Shaping a minibinder for a MaoC-like domain-containing protein

The surface this binder covers, on a MaoC-like domain-containing protein, is made mostly of loops, with a few helical residues and a little strand. It mixes prolines, glycines and hydrophobic side chains with polar and charged groups.

The target sequence is: MSSRRFESAAKLAATEGEELGPGDWFTVSQDVIDRFADATGDRQWIHVDVERAAREAPGGTTIAHGMLTLSLLGTLQPTVYTVGAGRIVNVGANRLRFLNPVPAGARVRSREVVRSAEHSKGGLRVTSEVTVEIEGATRPALVAEIVFLYFDGAGT

The binder has 68 residues and three helices, and it starts as: GNEEFYEVMEEFLEELAEQAEEQGMSEETQEEMIEKAEQFLEAFIEDDDDSIYSFQDFAQYVIWFLLQ

Backbone model:
Amino acid sequence: MSSRRFESAAKLAATEGEELGPGDWFTVSQDVIDRFADATGDRQWIHVDVERAAREAPGGTTIAHGMLTLSLLGTLQPTVYTVGAGRIVNVGANRLRFLNPVPAGARVRSREVVRSAEHSKGGLRVTSEVTVEIEGATRPALVAEIVFLYFDGAGT
Amino acid sequence: GNEEFYEVMEEFLEELAEQAEEQGMSEETQEEMIEKAEQFLEAFIEDDDDSIYSFQDFAQYVIWFLLQ
């Protein structure tokens, strides 16, 4: 799958209602999970203790933190699209729902739909719905309504 | 205390029941799944874990497992 390039945020916004993606698969390895646990301090056994998970976890494996799956958008979103802009501000998310666990070793990818865009603070505020899929699953790992503010960079 | 964990647990049990019903499971099967889910979730709470984030992740794992 190839990422789409939008020459401007206005071009991205023009896709309103169109499904963008899917992006590339990303493997959520135990190493990725362990590093996130170290970075955040959330080392609960269900994420990092492979041997205990094999004995006691519902499905016999460790799982990613829900917040790790959200944080992976930084690497997943560019595999869906990129935007030509001078400055891009990650404003946040209006809503977020974690829907399924991501077992260690599973692959994930994202899809995105622009829901609205409005001019704000001298830029273009784009609101989109992102879905993070899990390979082989019918329910996604998460759904979120994310917000980015794009500013032109061309000095005009 | 543990009260906020039990409130979260109740929300996940409701979600489990809703998903089981959407899949067409009988009331008897739903009740059995709820009982199993309670066992997993209460054991997690008793394991001296004070992270609500980890509990929510574990609860999603329990729901997923039981609906397989």
């Amino acid at each position: 799958m190839s990422s789409r390039r939008f020459e401007s945020a206005a071009k991205l916004a023009a896709t309103e209602g169109e499904e963008l993606g899917p992006g590339d698969w990303f493997t959520v390895s135990q190493d990725v999970i362990d590093r996130f646990a170290d970075a955040t301090g959330d080392r609960q056994w269900i994420h990092v203790d492979v041997e205990r998970a094999a004995r006691e976890a519902p499905g016999g494996t460790t799982i990613a933190h829900g917040m790790l799956t959200l944080s992976l958008l930084g690497t997943l979103q560019p595999t869906v699209y990129t935007v030509g802009a001078g400055r891009i501000v990650n404003v946040g998310a209006n809503r977020l729902r974690f829907l399924n666990p991501v077992p260690a070793g599973a692959r994930v990818r994202s899809r995105e739909v622009v829901r609205s865009a409005e001019h704000s603070k001298g830029g273009l505020r784009v609101t989109s719905e992102v879905t993070v899929e899990i390979e082989g699953a019918t329910r996604p790992a998460l759904v979120a309504e994310i917000v980015f503010l794009y500013f032109d960079g061309a000095g005009t | 205390g543990n009260e906020e964990f039990y409130e979260v647990m109740e929300e996940f049990l409701e979600e489990l029941a809703e998903q089981a019903e959407e899949q067409g499971m009988s009331e008897e099967t739903q009740e059995e799944m709820i009982e199993k889910a309670e066992q997993f979730l209460e054991a997690f709470i008793e394991d001296d874990d004070d992270s609500i984030y980890s509990f929510q992740d574990f609860a999603q794992y329990v729901i997923w497992f039981l609906l397989q």

Every structure and binding effect described here is a computed prediction, and nothing has been measured. Each trial applies mutations chosen by a script to the working design, meaning the best one so far. Mutated residues always belong to the binder, and target residues are marked as such.

Problem: Trial 1 makes F58->K and Y61->L in helix 3. F58 rests on target W45, I46 and P58. Y61 lies among target I46, the A57 to T61 loop, I63 and P101, and hydrogen-bonds to that loop. What happens when both rings are replaced?

Solution: The variant underperforms the starting design by a wide margin in silico, and it cannot be placed reliably on the target. A charge on a hydrophobic patch and the loss of tyrosine's hydrogen bonds are both plausible causes.

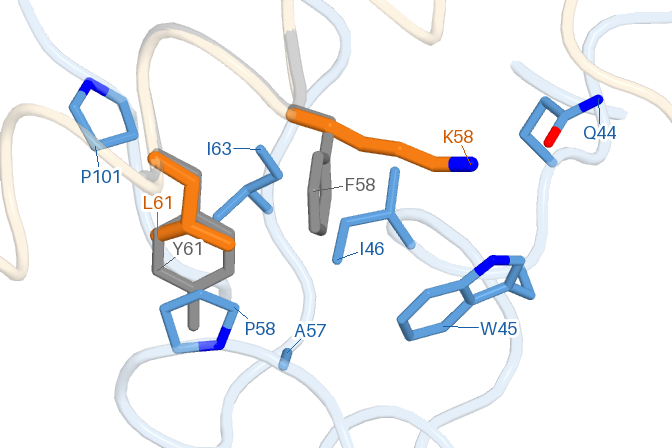
Y61->L and F58->K near target W45, I46, P58 and I63, with old side chains in gray, new ones in orange and target residues in blue. Throughout, dashed lines are the polar contacts of just the one model drawn; the discussion ignores those that don't recur across predictions.

Problem: Trial 2 pairs Y61->L with D57->S. D57, also in helix 3, sits against target H47 and H65 and hydrogen-bonds to target H47 and the G66 backbone. How do the smaller side chains fare?

Solution: In silico, they underperform heavily, leaving no dependable binding geometry. Serine is probably too short to replace the carboxylate, and leucine has no hydroxyl, but the two effects cannot be separated here.

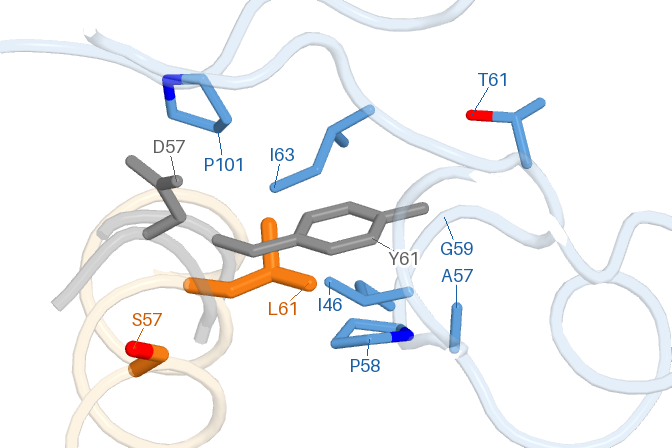
Y61->L and D57->S, with target I46, P58, T61, I63 and P101.

Problem: Trial 3 tries Q19->M in helix 1, where glutamine grazes target R139, and F58->W on the patch of target W45, I46 and P58. What do methionine and a larger ring do?

Solution: This pair underperforms in silico. M19 settles against target R139 and W58 adds target A57 to the old ring's partners, while binder Y61 loses touch with target I46. The larger ring may crowd its neighbor, though M19 could also contribute.

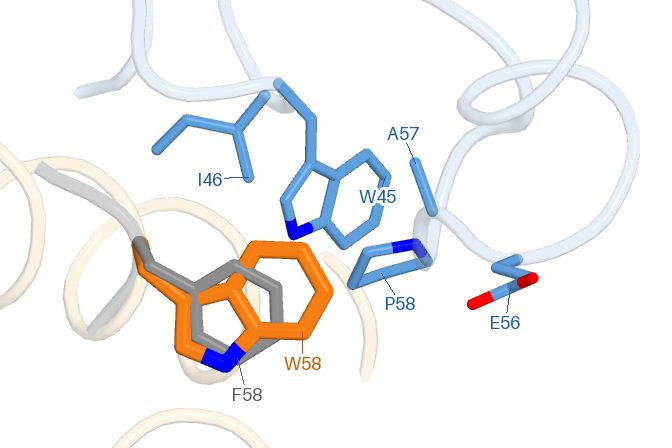
F58->W beside target W45, I46, A57 and P58.

Problem: Trial 4 combines D47->M in helix 2 with S54->H in helix 3. D47 forms a salt bridge with target R52, while S54 hydrogen-bonds to target D42 and touches target Q44. How does the design respond?

Solution: It underperforms severely in silico, and its position on the target becomes uncertain. Methionine cannot form the salt bridge and histidine may be too bulky for serine's place, so either could be responsible.

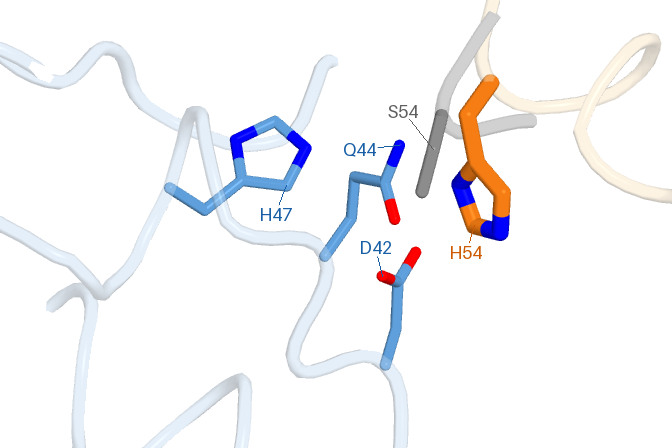
S54->H with target D42, Q44 and H47.

Problem: Trial 5 makes F44->H, where helix 2 leans on target Q44, and D57->V, where aspartate meets target H47, H65 and G66. What comes of making one site more polar and the other less?

Solution: The result greatly underperforms in silico, with no trustworthy model of the complex. Valine's side chain cannot accept hydrogen bonds, which is a likely cost, although the histidine may share the blame.

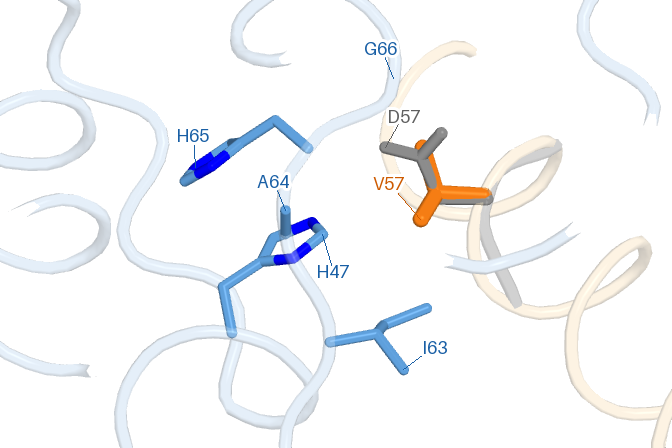
D57->V, laid onto the earlier design's pose, near target H47, H65 and G66.

Problem: Trial 6 brings D49->N together with D57->S. D49, in the loop before helix 3, hydrogen-bonds to target Q44, as D57 does to target H47 and G66. What follows when both acids become neutral?

Solution: The variant underperforms in silico. N49 still touches target Q44 without the hydrogen bond, and S57 only brushes target H47, I63 and G66. Binder F44 gains contact with target W45, apparently too little to offset the missing polar bonds.

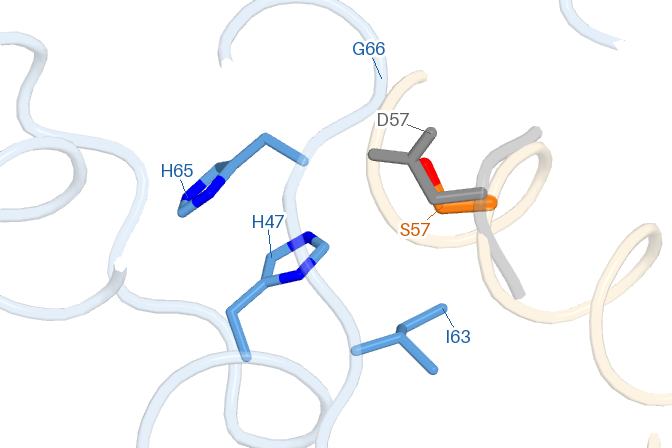
D57->S with target H47, I63, H65 and G66.

Problem: Trial 7 introduces D57->W at the contact with target H47, H65 and G66, and Y61->I at the contact with the target's A57 to T61 loop. What does moving the aromatic ring one turn along the helix do?

Solution: In silico the design underperforms by a long way, and no clear binding arrangement emerges. Neither replacement can be expected to reproduce the original hydrogen bonds, and tryptophan may not fit.

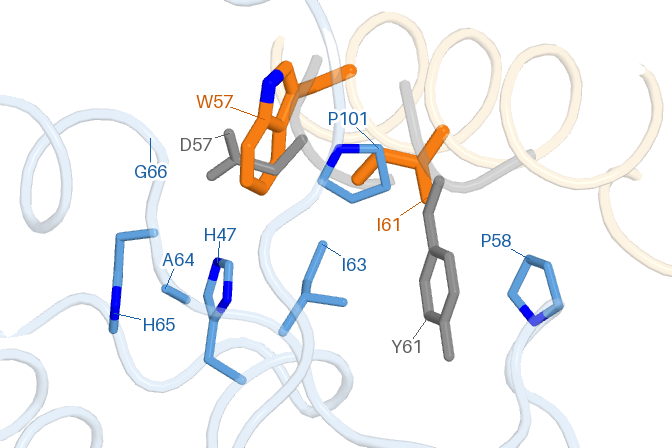
Y61->I and D57->W among target H47, P58, I63, H65 and P101.

Problem: Trial 8 makes Q19->R, at the faint contact with target R139, and D47->E, at the salt bridge with target R52. How do these longer, charged side chains compare?

Solution: They outperform the starting design in silico, and both enter the working design. E47 keeps the salt bridge and R19 lies against target R139. Glutamate's reach may suit the bridge, but each new residue also approaches a like charge (target E56 for E47, target R139 for R19), so the contacts do not clearly explain the gain.

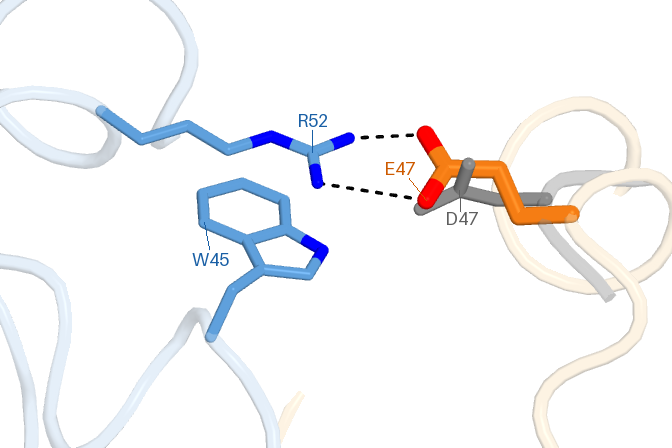
D47->E beside target W45 and R52.

Problem: Trial 9 tests F40->M in helix 2 and Q60->I in helix 3. F40 touches target P58, and Q60 hydrogen-bonds to the backbone of target F98. What do two aliphatic replacements bring?

Solution: The variant outperforms the working design in silico and takes its place. M40 still meets target P58, and I60 nestles against target F98 and N100. Binder F58 loses target W45, while Y61 loses its packing with target T61 and its bond to the target G60 backbone. Hydrophobic contact at position 60 may outweigh these losses, though M40 could matter too.

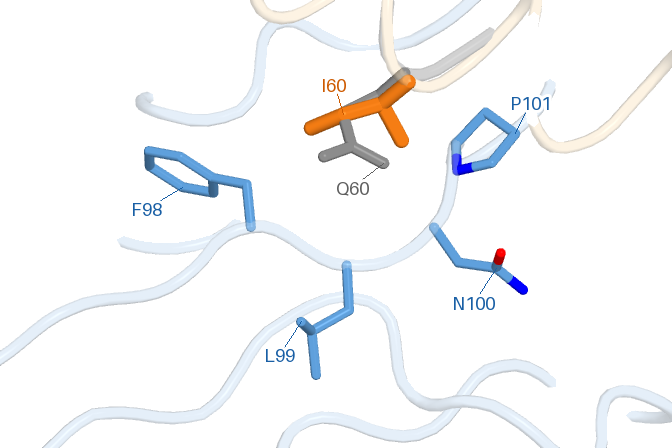
Q60->I against target F98, L99, N100 and P101.

Problem: Trial 10 makes R19->L, next to target R139, and F65->Y, where the end of helix 3 touches target P58. Does removing a charge and adding a hydroxyl change the prediction?

Solution: The two designs are about level in silico, so neither mutation is kept. L19 and Y65 retain the same partners, and binder E47 sits near the like-charged target E56. Both positions seem to allow some variation.

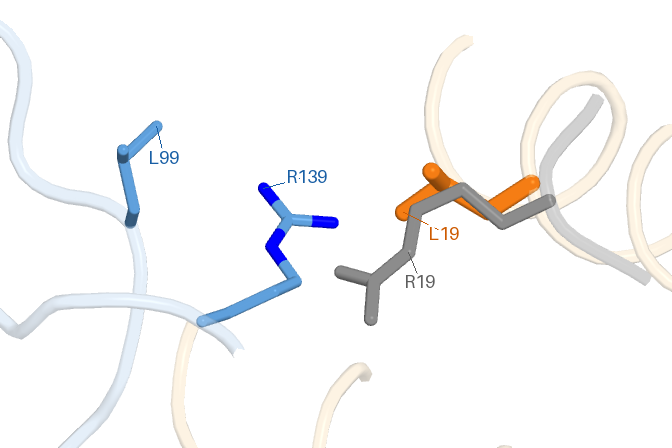
R19->L near target L99 and R139.

Problem: Trial 11 joins F44->L to Y61->L. F44 contacts target Q44, while Y61 spans target I46, P58, I63 and P101 and hydrogen-bonds to target G59 and T61. How does leucine serve at these sites?

Solution: It underperforms sharply in silico. L44 shifts to target W45 and P58, and L61 keeps several hydrophobic partners but no hydrogen bonds. Binder R19, D49 and D57 gain hydrogen bonds, yet E47 loses its salt bridge and F58 leaves target P58. Every variant with Y61->L has fallen far behind, which points to the tyrosine, although it is never changed alone.

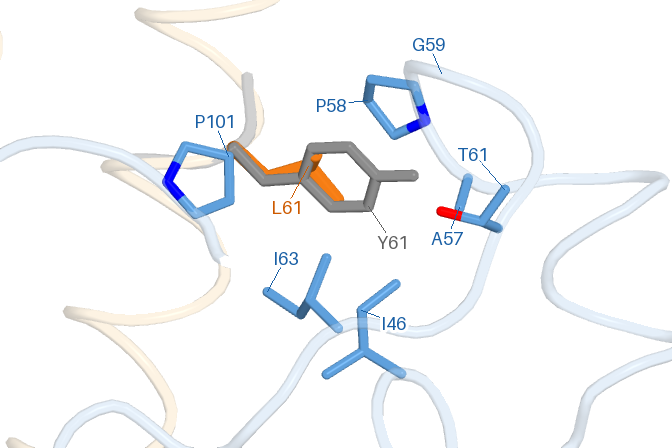
Y61->L with target I46, P58, G59, T61, I63 and P101.

Problem: Trial 12 combines R19->Q with F65->Y, at the contacts with target R139 and P58 respectively. What happens when the original glutamine returns beside this tyrosine mutation?

Solution: In silico it roughly matches the working design, which stays unchanged. Q19 hardly reaches target R139, and Y65 remains on target P58. This suggests that arginine at position 19 is dispensable.

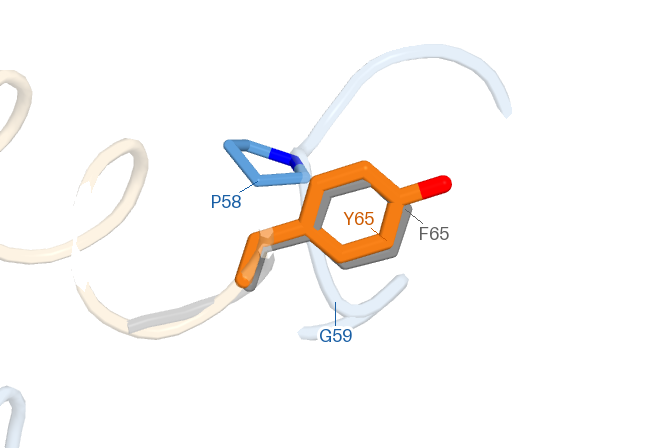
F65->Y beside target P58 and G59.

Problem: Trial 13 changes two neighbors, I60->L and Y61->M. I60 touches target F98 and N100, and Y61 bonds to the target loop at G59 and T61. How does this pair do?

Solution: It underperforms in silico. L60 meets target F98 and L99, while M61 touches target I46, A57, P58 and I63 without hydrogen bonds. Elsewhere, binder E22 replaces E15 in a salt bridge with target R139, R19 bonds to the target L99 backbone, and F65 reaches target G59. Losing the tyrosine's bonds is a plausible cause, with the leucine's share unknown.

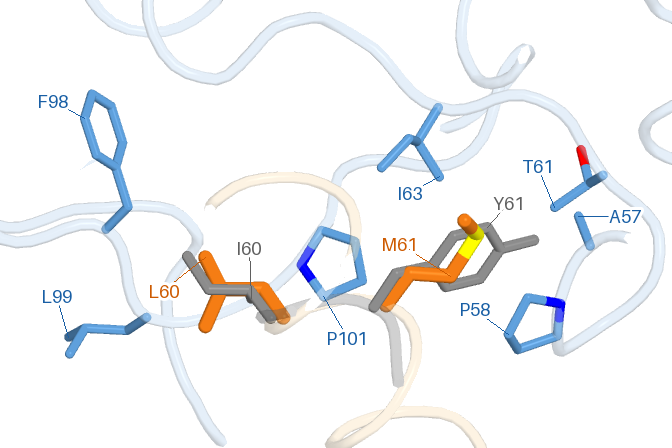
Y61->M and I60->L among target A57, P58, I63, F98 and L99.

Problem: Trial 14 trims two side chains with S54->A and I60->V. S54 hydrogen-bonds to target D42 and touches target Q44, and I60 lies on target F98 and N100. What does trimming do?

Solution: Performance in silico is about the same, and the mutations are set aside. A54 stays on target Q44, V60 contacts target N100 and P101, and binder D57 gains a hydrogen bond to target H47. The serine hydroxyl appears optional, and valine seems a fair substitute for isoleucine.

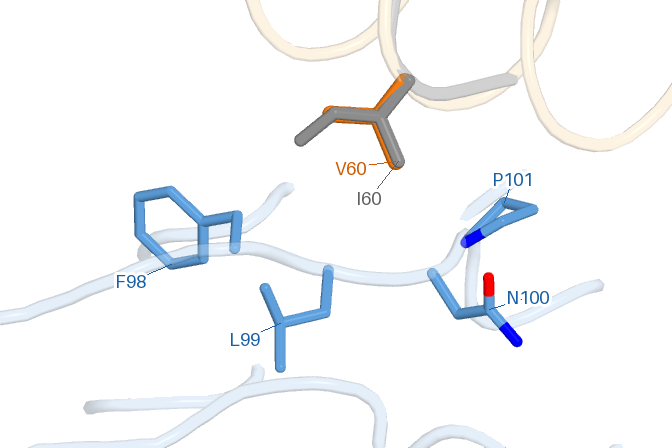
I60->V with target F98, L99, N100 and P101.

Problem: Trial 15 makes D50->E and S51->N in the loop before helix 3. D50 has no lasting contact with the target, and S51 just skims target D42. Do these loop positions matter?

Solution: The new loop outperforms the old one in silico, and both mutations are carried forward. N51 hydrogen-bonds to target D42, while E50 still has no regular partner. Asparagine's longer reach is the visible explanation, but an effect of E50 on the loop cannot be excluded.

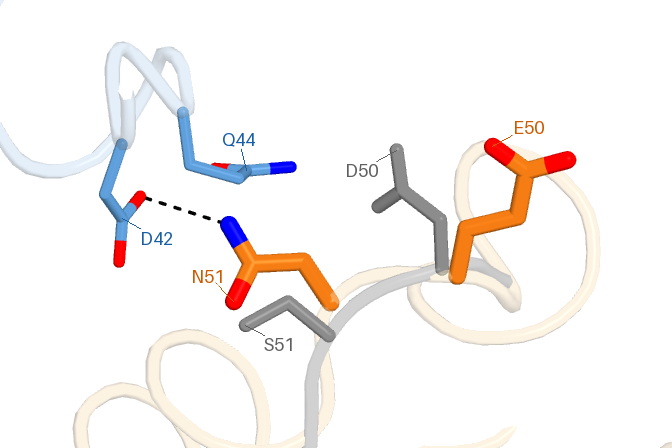
S51->N and D50->E near target D42 and Q44.

Problem: Trial 16 pairs R19->Q, beside target R139, with I60->F. Isoleucine now covers target F98, N100 and P101. How does an aromatic ring suit that stretch?

Solution: By a large margin, the variant underperforms in silico. Q19 makes only glancing contact with target R139, and F60 touches target F98 and L99, leaving target N100 and P101. Since R19->Q was tolerated in trial 12, the ring's bulk is the likelier cause.

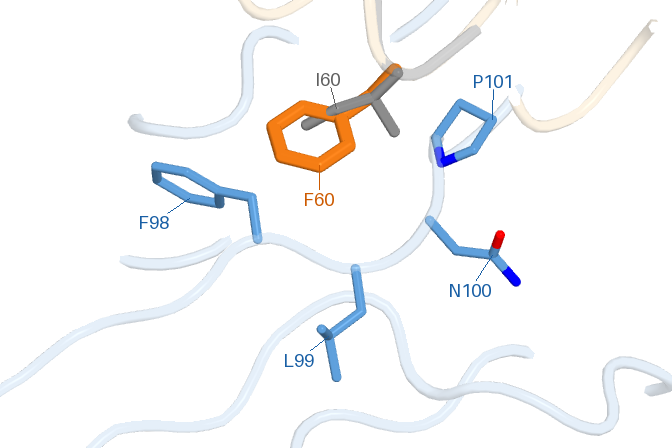
I60->F against target F98, L99, N100 and P101.

Problem: Trial 17 makes R19->Q, again at target R139, along with Y61->W. Tyrosine fits between target I46, I63, P101 and the A57 to T61 loop, to which it hydrogen-bonds. What does a different aromatic residue do here?

Solution: The design underperforms in silico. Q19 scarcely meets target R139. W61 touches target P58, G59, I63, P101 and P103, but gives up target I46, A57 and T61 and the hydrogen bonds. The site probably favors tyrosine's particular shape and hydroxyl over size alone.

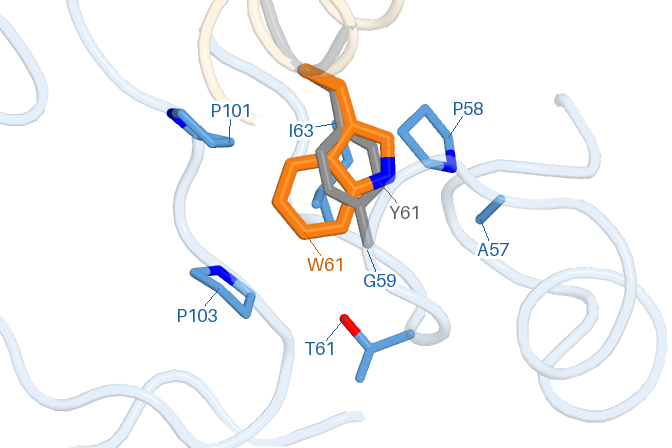
Y61->W with target P58, G59, I63, P101 and P103.

Problem: Trial 18 makes E15->D in helix 1 and S54->A. E15 forms a salt bridge with target R139, and S54 now hydrogen-bonds to target D42 and H47 while touching target Q44. What is the effect of shortening both?

Solution: This variant outperforms the working design in silico, and both mutations stay. D15 is almost out of reach of target R139, and A54 keeps only target Q44. The contacts do not explain the gain, although alanine's preference for helices may help.

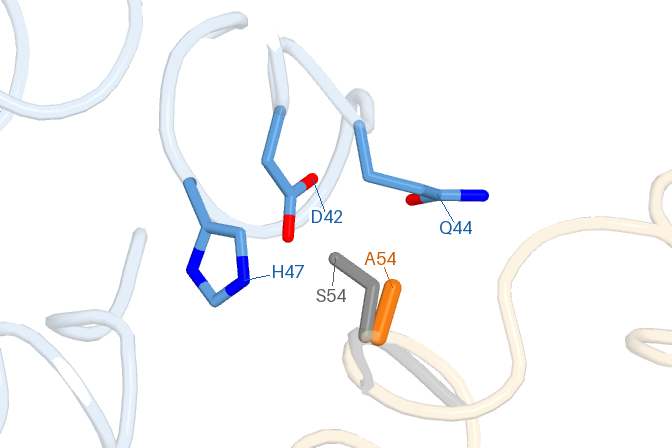
S54->A beside target D42, Q44 and H47.

The design from trial 18 is the best overall and far outperforms the start in silico. It carries E15->D, Q19->R, F40->M, D47->E, D50->E, S51->N, S54->A and Q60->I.

Its sequence is: GNEEFYEVMEEFLEDLAERAEEQGMSEETQEEMIEKAEQMLEAFIEEDDENIYAFQDFAIYVIWFLLQ

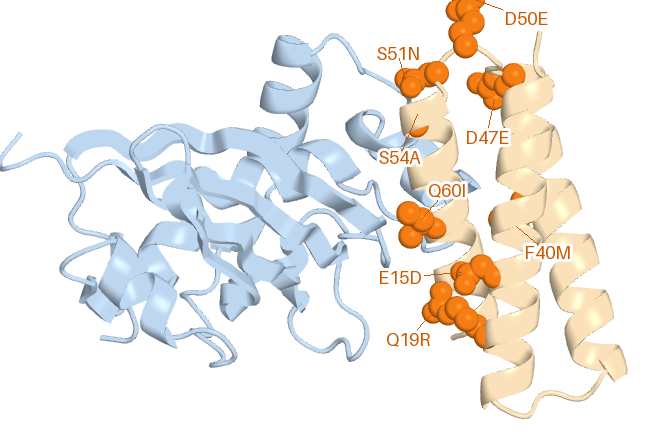
The whole final complex, with the target in pale blue, the binder in pale orange and side chains that differ from the start as orange spheres.

Against this target, the predictions favor an interface centered on binder helix 3. They favor tyrosine at 61, whose ring covers a hydrophobic patch while the residue hydrogen-bonds to target G59 and T61, and aspartate at 57, bonded to target H47 and the G66 backbone. Phenylalanine suits position 58, on target I46 and P58, and a compact, beta-branched side chain such as isoleucine suits position 60, along target F98 to P101.

Around that center, the favored designs have an acid at 47 for target R52, asparagine at 51 for target D42, and a small residue at 54. Binder M40 and F65 cover target P58, F44 meets target Q44, and the unvaried Y53 and W64 rest on target M67 and P101. Positions 19 and 65 look tolerant, and the salt bridge from position 15 seems unnecessary. Because the mutations came in pairs, these preferences are inferences, but the predictions argue against replacing Y61 or D57, putting lysine or tryptophan at 58, or adding an aromatic ring at 54 or 60.